The site on this bacterial EthD family reductase posed a problem of mixed chemistry. A β-strand offered backbone groups in need of hydrogen-bond partners, while the helical surface beside it placed hydrophobic side chains among charged ones. A binder had to cover the greasy parts without stranding the polar ones. All structures and outcomes here were computed, and none was tested by experiment.

The target sequence: SGAEPTIVLNVLYNEPSDPDAFERYYAETHLPLVDKIAGISRAVLTKGLPGPDGSKPPFYRTAQIFFADAAQMAASMGSPEGAAA

The starting binder, a 124-residue nanobody: QVQLVESGGGSVQAGGSLRLSCAASGSTSRIRTYAWFRQAPGKGREGVAVIADGRAYADAVKGRFTISQDNAKNTLYLQMNSLKPEDTAMYYCAAARYVLINDIPYRARFYTYWGQGTQVTVSS

In silico complex, binder last:
Amino acid sequence: SGAEPTIVLNVLYNEPSDPDAFERYYAETHLPLVDKIAGISRAVLTKGLPGPDGSKPPFYRTAQIFFADAAQMAASMGSPEGAAA
Amino acid sequence: QVQLVESGGGSVQAGGSLRLSCAASGSTSRIRTYAWFRQAPGKGREGVAVIADGRAYADAVKGRFTISQDNAKNTLYLQMNSLKPEDTAMYYCAAARYVLINDIPYRARFYTYWGQGTQVTVSS
Repeated sequence: SGAEPTIVLNVLYNEPSDPDAFERYYAETHLPLVDKIAGISRAVLTKGLPGPDGSKPPFYRTAQIFFADAAQMAASMGSPEGAAA
Repeated sequence: QVQLVESGGGSVQAGGSLRLSCAASGSTSRIRTYAWFRQAPGKGREGVAVIADGRAYADAVKGRFTISQDNAKNTLYLQMNSLKPEDTAMYYCAAARYVLINDIPYRARFYTYWGQGTQVTVSS
């Protein structure tokens, strides 16, 4: 990790009832809204994989959204663009 | 704005090799992920290879294709070895502002910027 980002928002998604529908919403609606949020320094989007024994991952998807500091996170997430996401 | 322009496509016999290039220009500093996609006639676009923090490949091309980029990260390459007729497709360069993990092959909807494509034809 670099010294620049100091605050990470972790977003955790449980397994959806319809994964194909969730993936369409995520890519076509959710992420375009996230793209409009000013102040995000980095976003890491992770798809959970089954464990070696085939067990389901603890989360279906996670996201780590990086901000310079807590004030930036509050401004970004409190903006109209942040609220819409 | 980011512009992506592919080159290096062509016709080759099975077992041959091709190297595709993708020149990126414009506001490239915010790009976190580059990928190659391909689309065969009558099929959807499918992800082939991705480079972000690391490299990842679709199962169908593992061991045969290598994604790379130069030190300036303005040119993306796809080295394609041991080509098969099923590799015949239009190949597209794509870019996204996120780091994408475990999404292999990546869905096309995650990518914001796209090239116009370069045709690869592999004859038996």

Residues are numbered sequentially along each chain, without an antibody numbering scheme. In the starting model, the nanobody's CDR3 loop did most of the work. Its Val99 and Ile101 paired backbone to backbone with the target strand at Ala43, Leu45 and Lys47, while Tyr98 and Phe110 lay against the helical surface. A script chose the changes, and each mutant was compared with the reference, the best design up to that point.

## Position 98: tyrosine to tryptophan

Y98W was predicted to improve binding. The binder's tyrosine had rested against target Leu31, Asp35 and Leu45, hydrogen bonding to Asp35 and the Leu31 backbone. Tryptophan gave up those bonds but also reached Val34 and Ala43, so its larger ring probably filled the hydrophobic space between helix and strand more fully. Binder Arg97 also gained a hydrogen bond to the target's Ile40 backbone. This mutant became the reference.

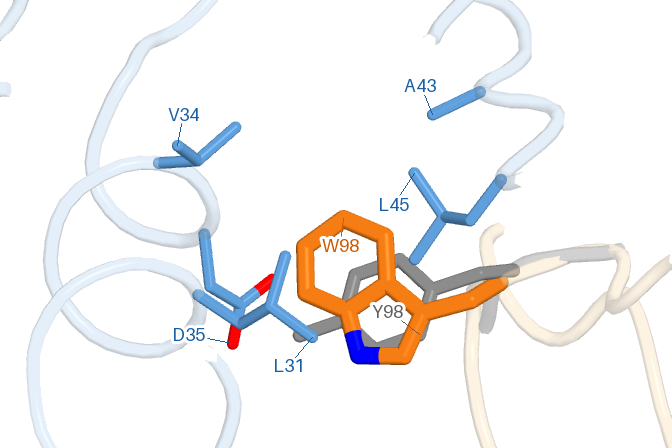
Y98W beside Leu31, Val34, Asp35, Ala43 and Leu45, with the old side chain in gray, the new one in orange and target residues in blue. Here and below, any dashes link polar atoms that lie close in one sampled model; the description keeps to bonds found in a majority of the models.

## Position 100: leucine to phenylalanine

With L100F, predicted affinity was higher. Both side chains lay against target Leu45, so no new partner explained the gain. A broad, rigid ring may simply have covered that leucine better. The change was kept, giving a reference with Trp98 and Phe100.

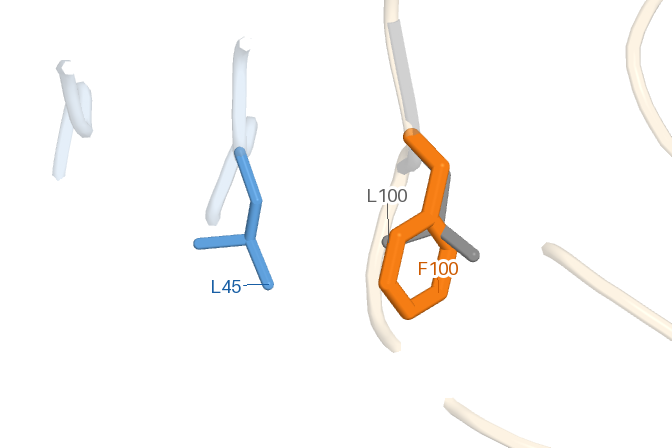
L100F next to target Leu45.

## Position 107: arginine to serine

R107S was expected to leave affinity about the same. The binder's arginine had leaned on target Glu23, whereas serine made no lasting contact. That peripheral touch apparently contributed little, and the reference stayed as it was.

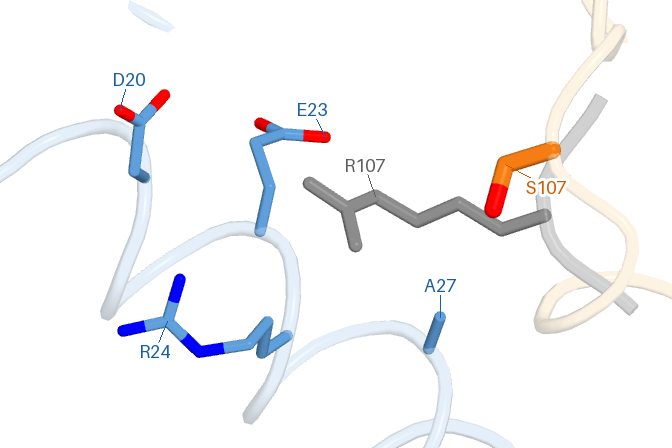
R107S with target Asp20, Glu23, Arg24 and Ala27.

## Position 109: arginine to lysine

R109K made no clear difference to predicted binding. Lysine lay against target Ala27 and Glu28 as arginine had, preserving a long, positive side chain near an acidic residue. Binder Arg97 picked up contact with target Ile40, but the mutant was not adopted.

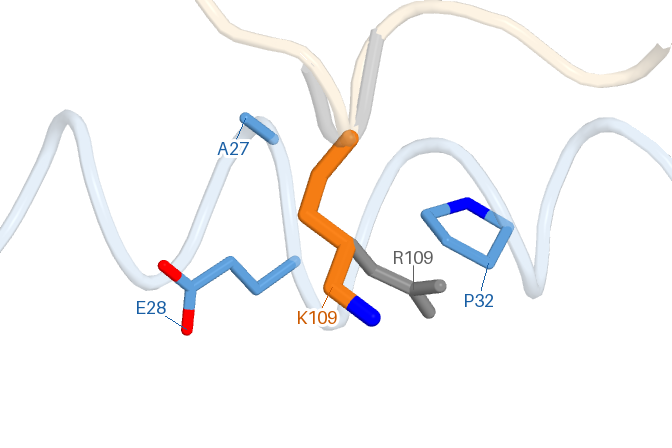
R109K with target Ala27, Glu28 and Pro32.

## Position 103: aspartate to serine

Predicted affinity held roughly steady with D103S. Serine kept the aspartate's contact with target Lys47 and lost its salt bridge to Arg61. Salt bridges near solvent often gain little over hydration of the separate charges, which may have been the case here. The reference was unchanged.

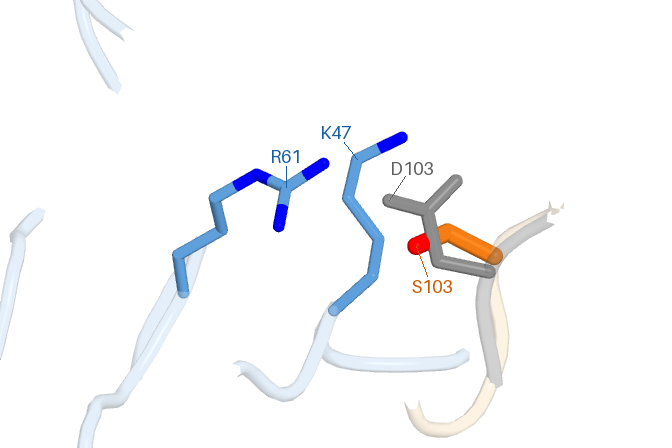
D103S near target Lys47 and Arg61.

## Position 98: tryptophan to methionine

W98M was predicted to weaken binding sharply. Methionine still touched target Leu31, Val34, Asp35 and Leu45 but no longer reached Ala43. Binder Arg97 lost its hydrogen bond to the Ile40 backbone, while binder Arg32 gained one to the target's Ser41 backbone. A thin, flexible chain was probably a poor substitute for a broad ring, so Trp98 stayed.

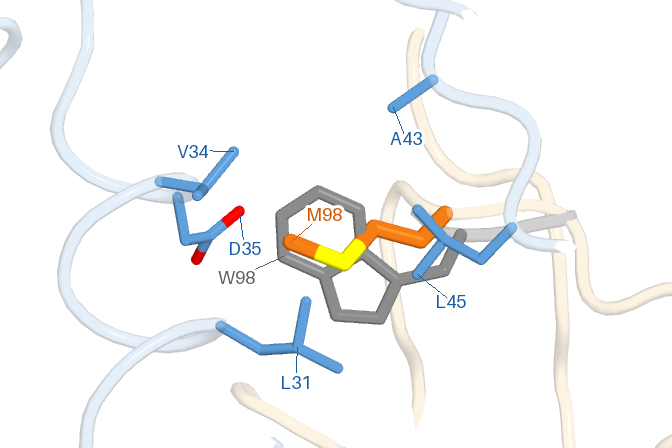
W98M among target Leu31, Val34, Asp35, Ala43 and Leu45.

## Position 97: arginine to tyrosine

R97Y was expected to reduce affinity greatly. In the reference, the binder's arginine formed a salt bridge with target Asp35 and a hydrogen bond to the Ile40 backbone. Tyrosine lacks the charge for that pairing, a plausible cause, although the mutant could not be placed reliably enough to read its contacts. Arg97 was retained.

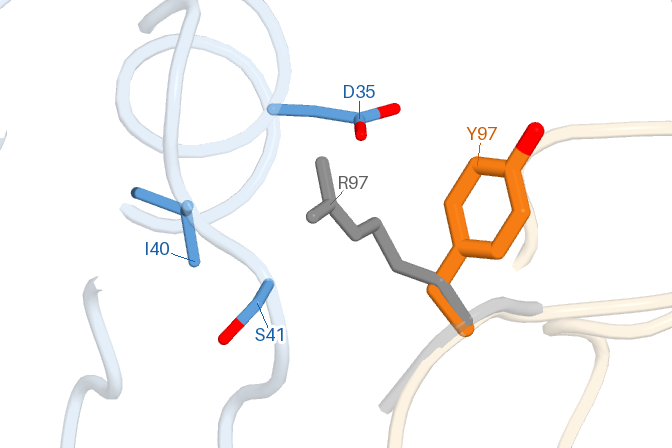
R97Y laid onto the earlier design's pose, near target Asp35, Ile40 and Ser41.

## Position 99: valine to proline

Predicted affinity was far lower with V99P. The binder's valine had touched target Val44 and exchanged backbone hydrogen bonds with Ala43 and Leu45. Proline has no amide hydrogen to donate and restricts the backbone, so it probably disrupted the strand pairing. No dependable binding mode emerged, and the change was dropped.

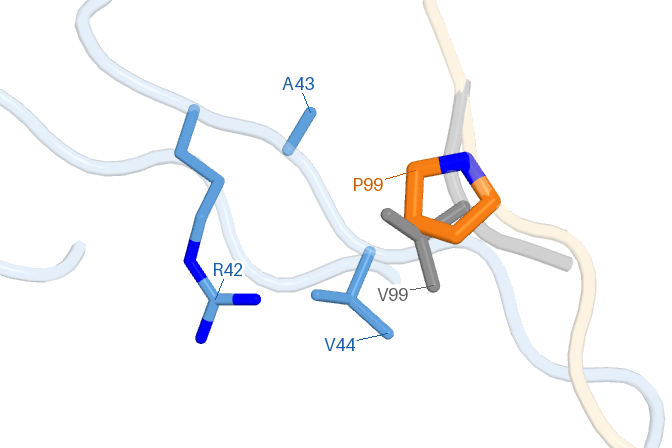
V99P beside target Arg42, Ala43 and Val44.

## Position 100: phenylalanine to methionine

F100M was predicted to impair binding severely. Methionine only grazed target Leu45, and the binder's neighboring contacts slipped too: Trp98 left Val34, residue 99 left Val44, and Arg97 lost its bond to Ile40. Binder Arg107 gained a salt bridge with target Glu23 but also approached the like-charged Arg61. The phenyl ring seemed to help seat the surrounding loop, and it stayed.

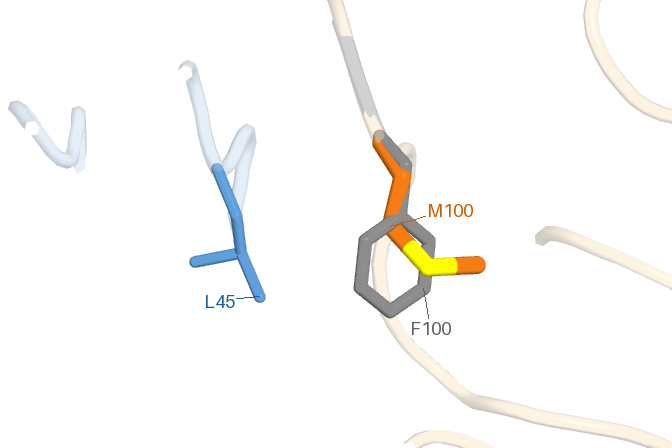
F100M next to target Leu45.

## Position 102: asparagine to arginine

For N102R, the prediction was much weaker binding. The binder's asparagine had hydrogen bonded to the target's Lys47 backbone and touched Leu49. A long cation may have fitted poorly so near Lys47, though the modelled complex was too uncertain to confirm this. The reference kept Asn102.

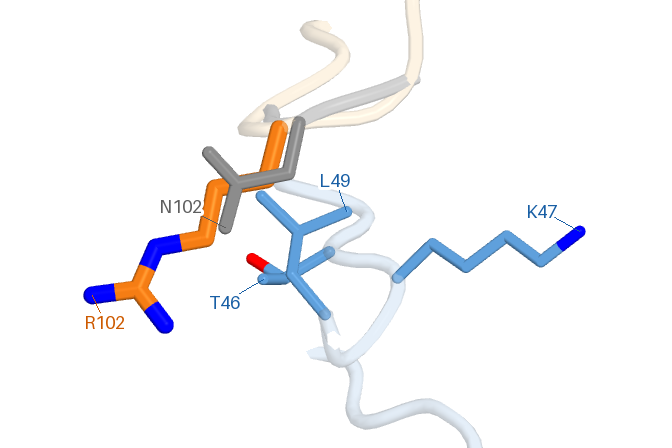
N102R near target Thr46, Lys47 and Leu49.

## Position 103: aspartate to tryptophan

D103W was expected to reduce affinity. Tryptophan lay against target Lys47 and Arg61 and hydrogen bonded to the Leu45 backbone, but gave up the Arg61 salt bridge. Serine had lost that bridge without a predicted penalty, so the ring's bulk in this polar spot was the likelier trouble. The mutant was set aside.

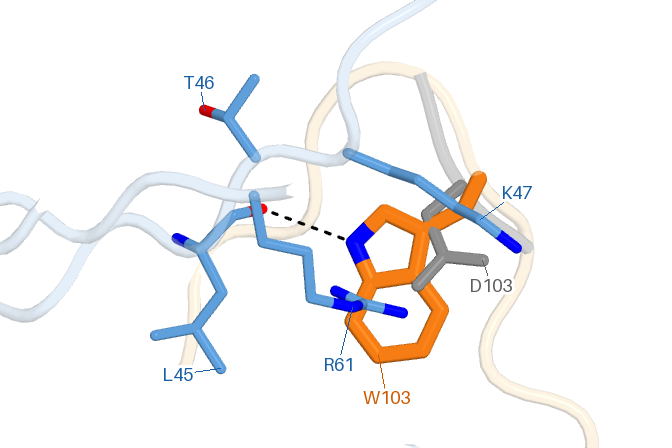
D103W with target Leu45, Thr46, Lys47 and Arg61.

## Positions 30, 97 and 109

R30Y/R97S/R109N was predicted to weaken binding greatly. In the reference, binder Arg30, in CDR1, and Arg97 both hydrogen bonded to the target's Ile40 backbone. Arg97 also paired with Asp35, and Arg109 rested on Ala27 and Glu28. The mutant had no trustworthy placement and was discarded. Its result echoed R97Y, but no single change could be blamed.

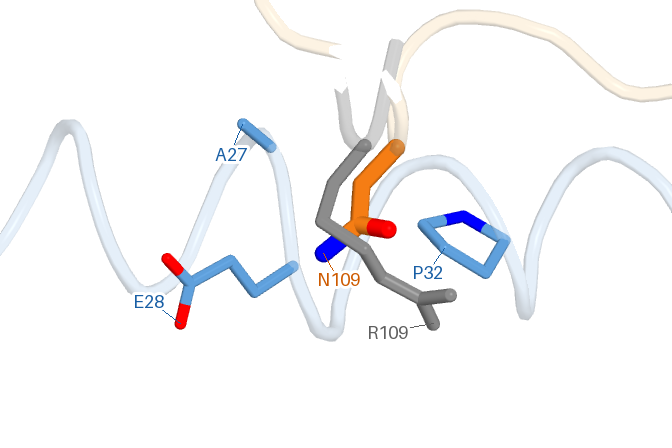
R109N with target Ala27, Glu28 and Pro32.

## Position 98: tryptophan to tyrosine

W98Y, which restored the original residue with Phe100 now present, had lower predicted affinity. Tyrosine hydrogen bonded to target Asp35 and to the backbones of Leu31 and Asp35. It touched Ala43 and Leu45 but missed Val34. Hydrophobic coverage again appeared to matter more here than added hydrogen bonds, and Trp98 remained.

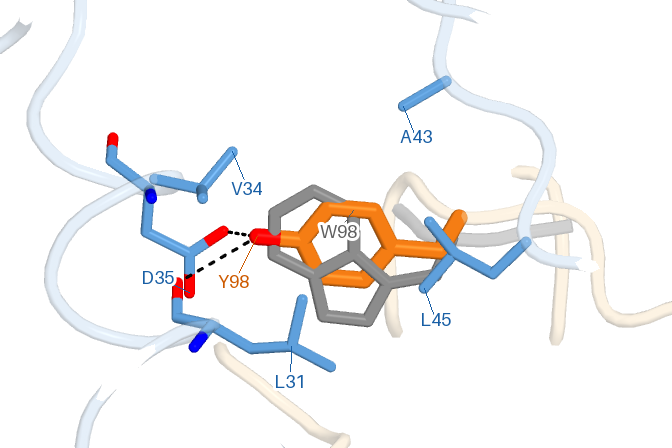
W98Y among target Leu31, Val34, Asp35, Ala43 and Leu45.

## Position 100: phenylalanine to asparagine

A large drop in affinity was expected for F100N. It replaced the ring on target Leu45 with a small polar amide, which is ill suited to covering a leucine. That explanation remained an inference, since the model found no reliable arrangement for the complex. Phe100 was kept.

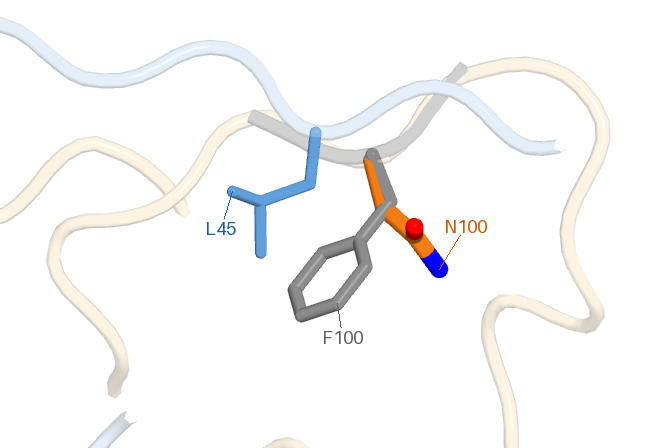
F100N next to target Leu45.

## Position 101: isoleucine to leucine

I101L left predicted binding essentially unchanged. Leucine preserved the backbone hydrogen bonds to target Leu45 and Lys47 and the contact with Thr46, and also touched Val44. With the strand pairing intact, either isomer seemed to serve. The reference kept isoleucine.

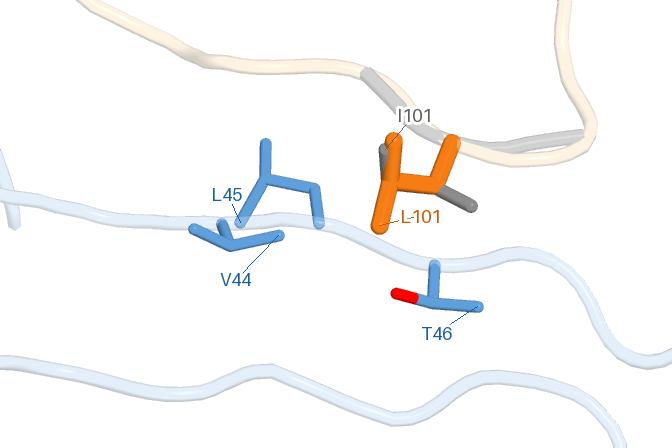
I101L along target Val44, Leu45 and Thr46.

## Positions 100, 105 and 107

F100L/P105R/R107S was predicted to impair binding heavily. The binder's Phe100 had covered target Leu45, Arg107 had touched Glu23, and Pro105 had made no persistent contact. The mutant could not be positioned with confidence and was rejected. R107S alone had been neutral, so losing the ring, or a proline that may have shaped the loop, was more suspect, but the effects could not be separated.

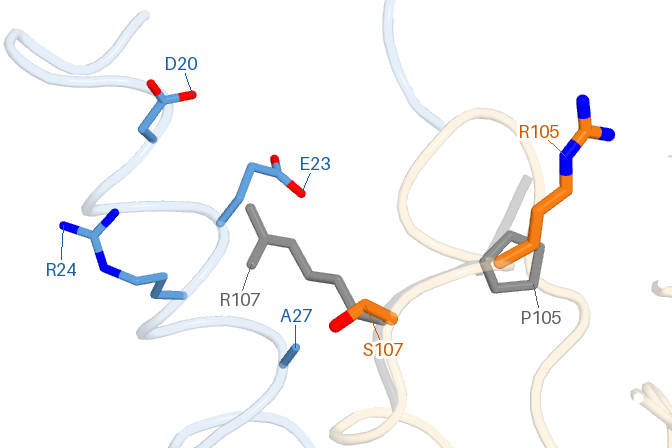
R107S and P105R laid onto the earlier design's pose, near target Asp20, Glu23, Arg24 and Ala27.

## Position 110: phenylalanine to glycine

Predicted affinity was lower with F110G. The binder's ring had covered target Ala27 and Leu31, and glycine left them without that partner. New contacts appeared elsewhere, from binder Arg32 to target Ser41, Asp53 to Arg42, and Ile101 to Val44. They apparently did not make up for the lost hydrophobic contact or added flexibility, so Phe110 stayed.

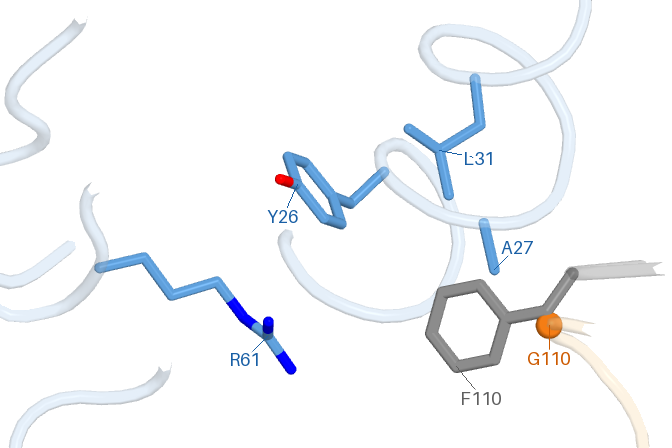
F110G with target Tyr26, Ala27, Leu31 and Arg61.

## Positions 99, 103 and 109

V99E/D103S/R109K was expected to enhance affinity. The binder's Glu99 kept valine's backbone pairing and Val44 contact, while reaching target Arg42 to form a salt bridge. Ser103 still touched Lys47 but lacked the Arg61 bridge, and Lys109 stayed on Ala27 and Glu28. D103S and R109K had each been neutral alone, making the new charge pair a plausible explanation. V99E was never tried by itself, however, so the gain belonged to the combination, which became the reference.

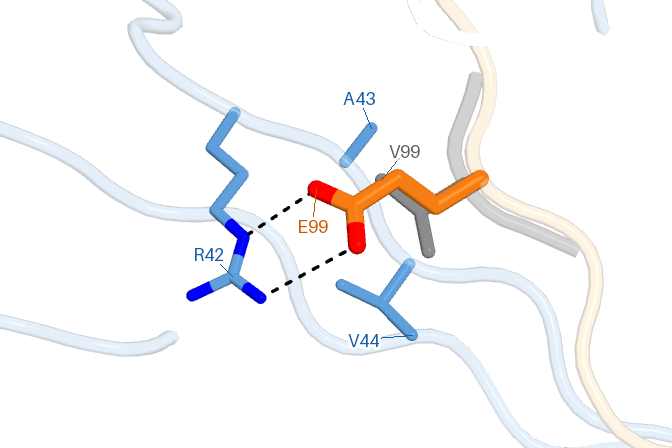
V99E beside target Arg42, Ala43 and Val44.

## What this target wants

The best design overall carried Y98W/V99E/L100F/D103S/R109K. Its interface was modelled with confidence, and its predicted binding was far stronger than that of the start.

Its sequence: QVQLVESGGGSVQAGGSLRLSCAASGSTSRIRTYAWFRQAPGKGREGVAVIADGRAYADAVKGRFTISQDNAKNTLYLQMNSLKPEDTAMYYCAAARWEFINSIPYRAKFYTYWGQGTQVTVSS

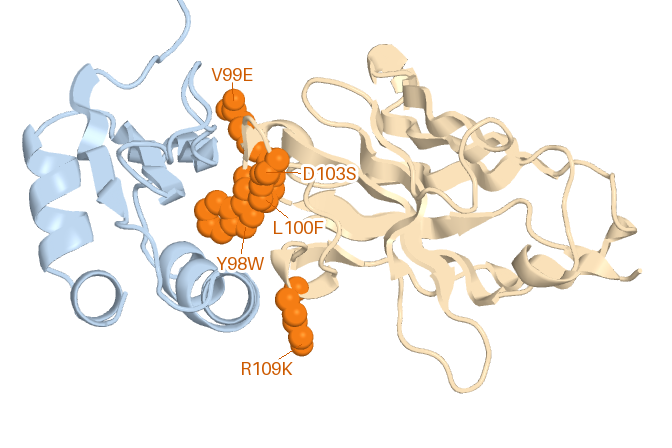
The final complex, with the target in pale blue, the binder in pale orange and side chains that differ from the start as orange spheres.

The predictions favored a CDR3 that paired with the target strand through the backbones of binder residues 99 and 101, with aromatic side chains covering the hydrophobic surface alongside. Tryptophan suited position 98, between the target's Leu31, Val34, Ala43 and Leu45. Phenylalanine suited position 100, over Leu45, and position 110, against Ala27 and Leu31.

Around that core, the models favored matched polar partners: binder Arg97 for target Asp35 and the Ile40 backbone, and Asn102 for the Lys47 backbone. Glutamate at 99, facing Arg42, was part of the best combination. There was more freedom at 101 (isoleucine or leucine), 103 (aspartate or serine), 107 (arginine or serine) and 109 (arginine or lysine).

The predictions argued against proline in the paired strand, flexible or small replacements for the aromatic rings, loss of the arginine at 97, arginine at 102 and a bulky ring at 103.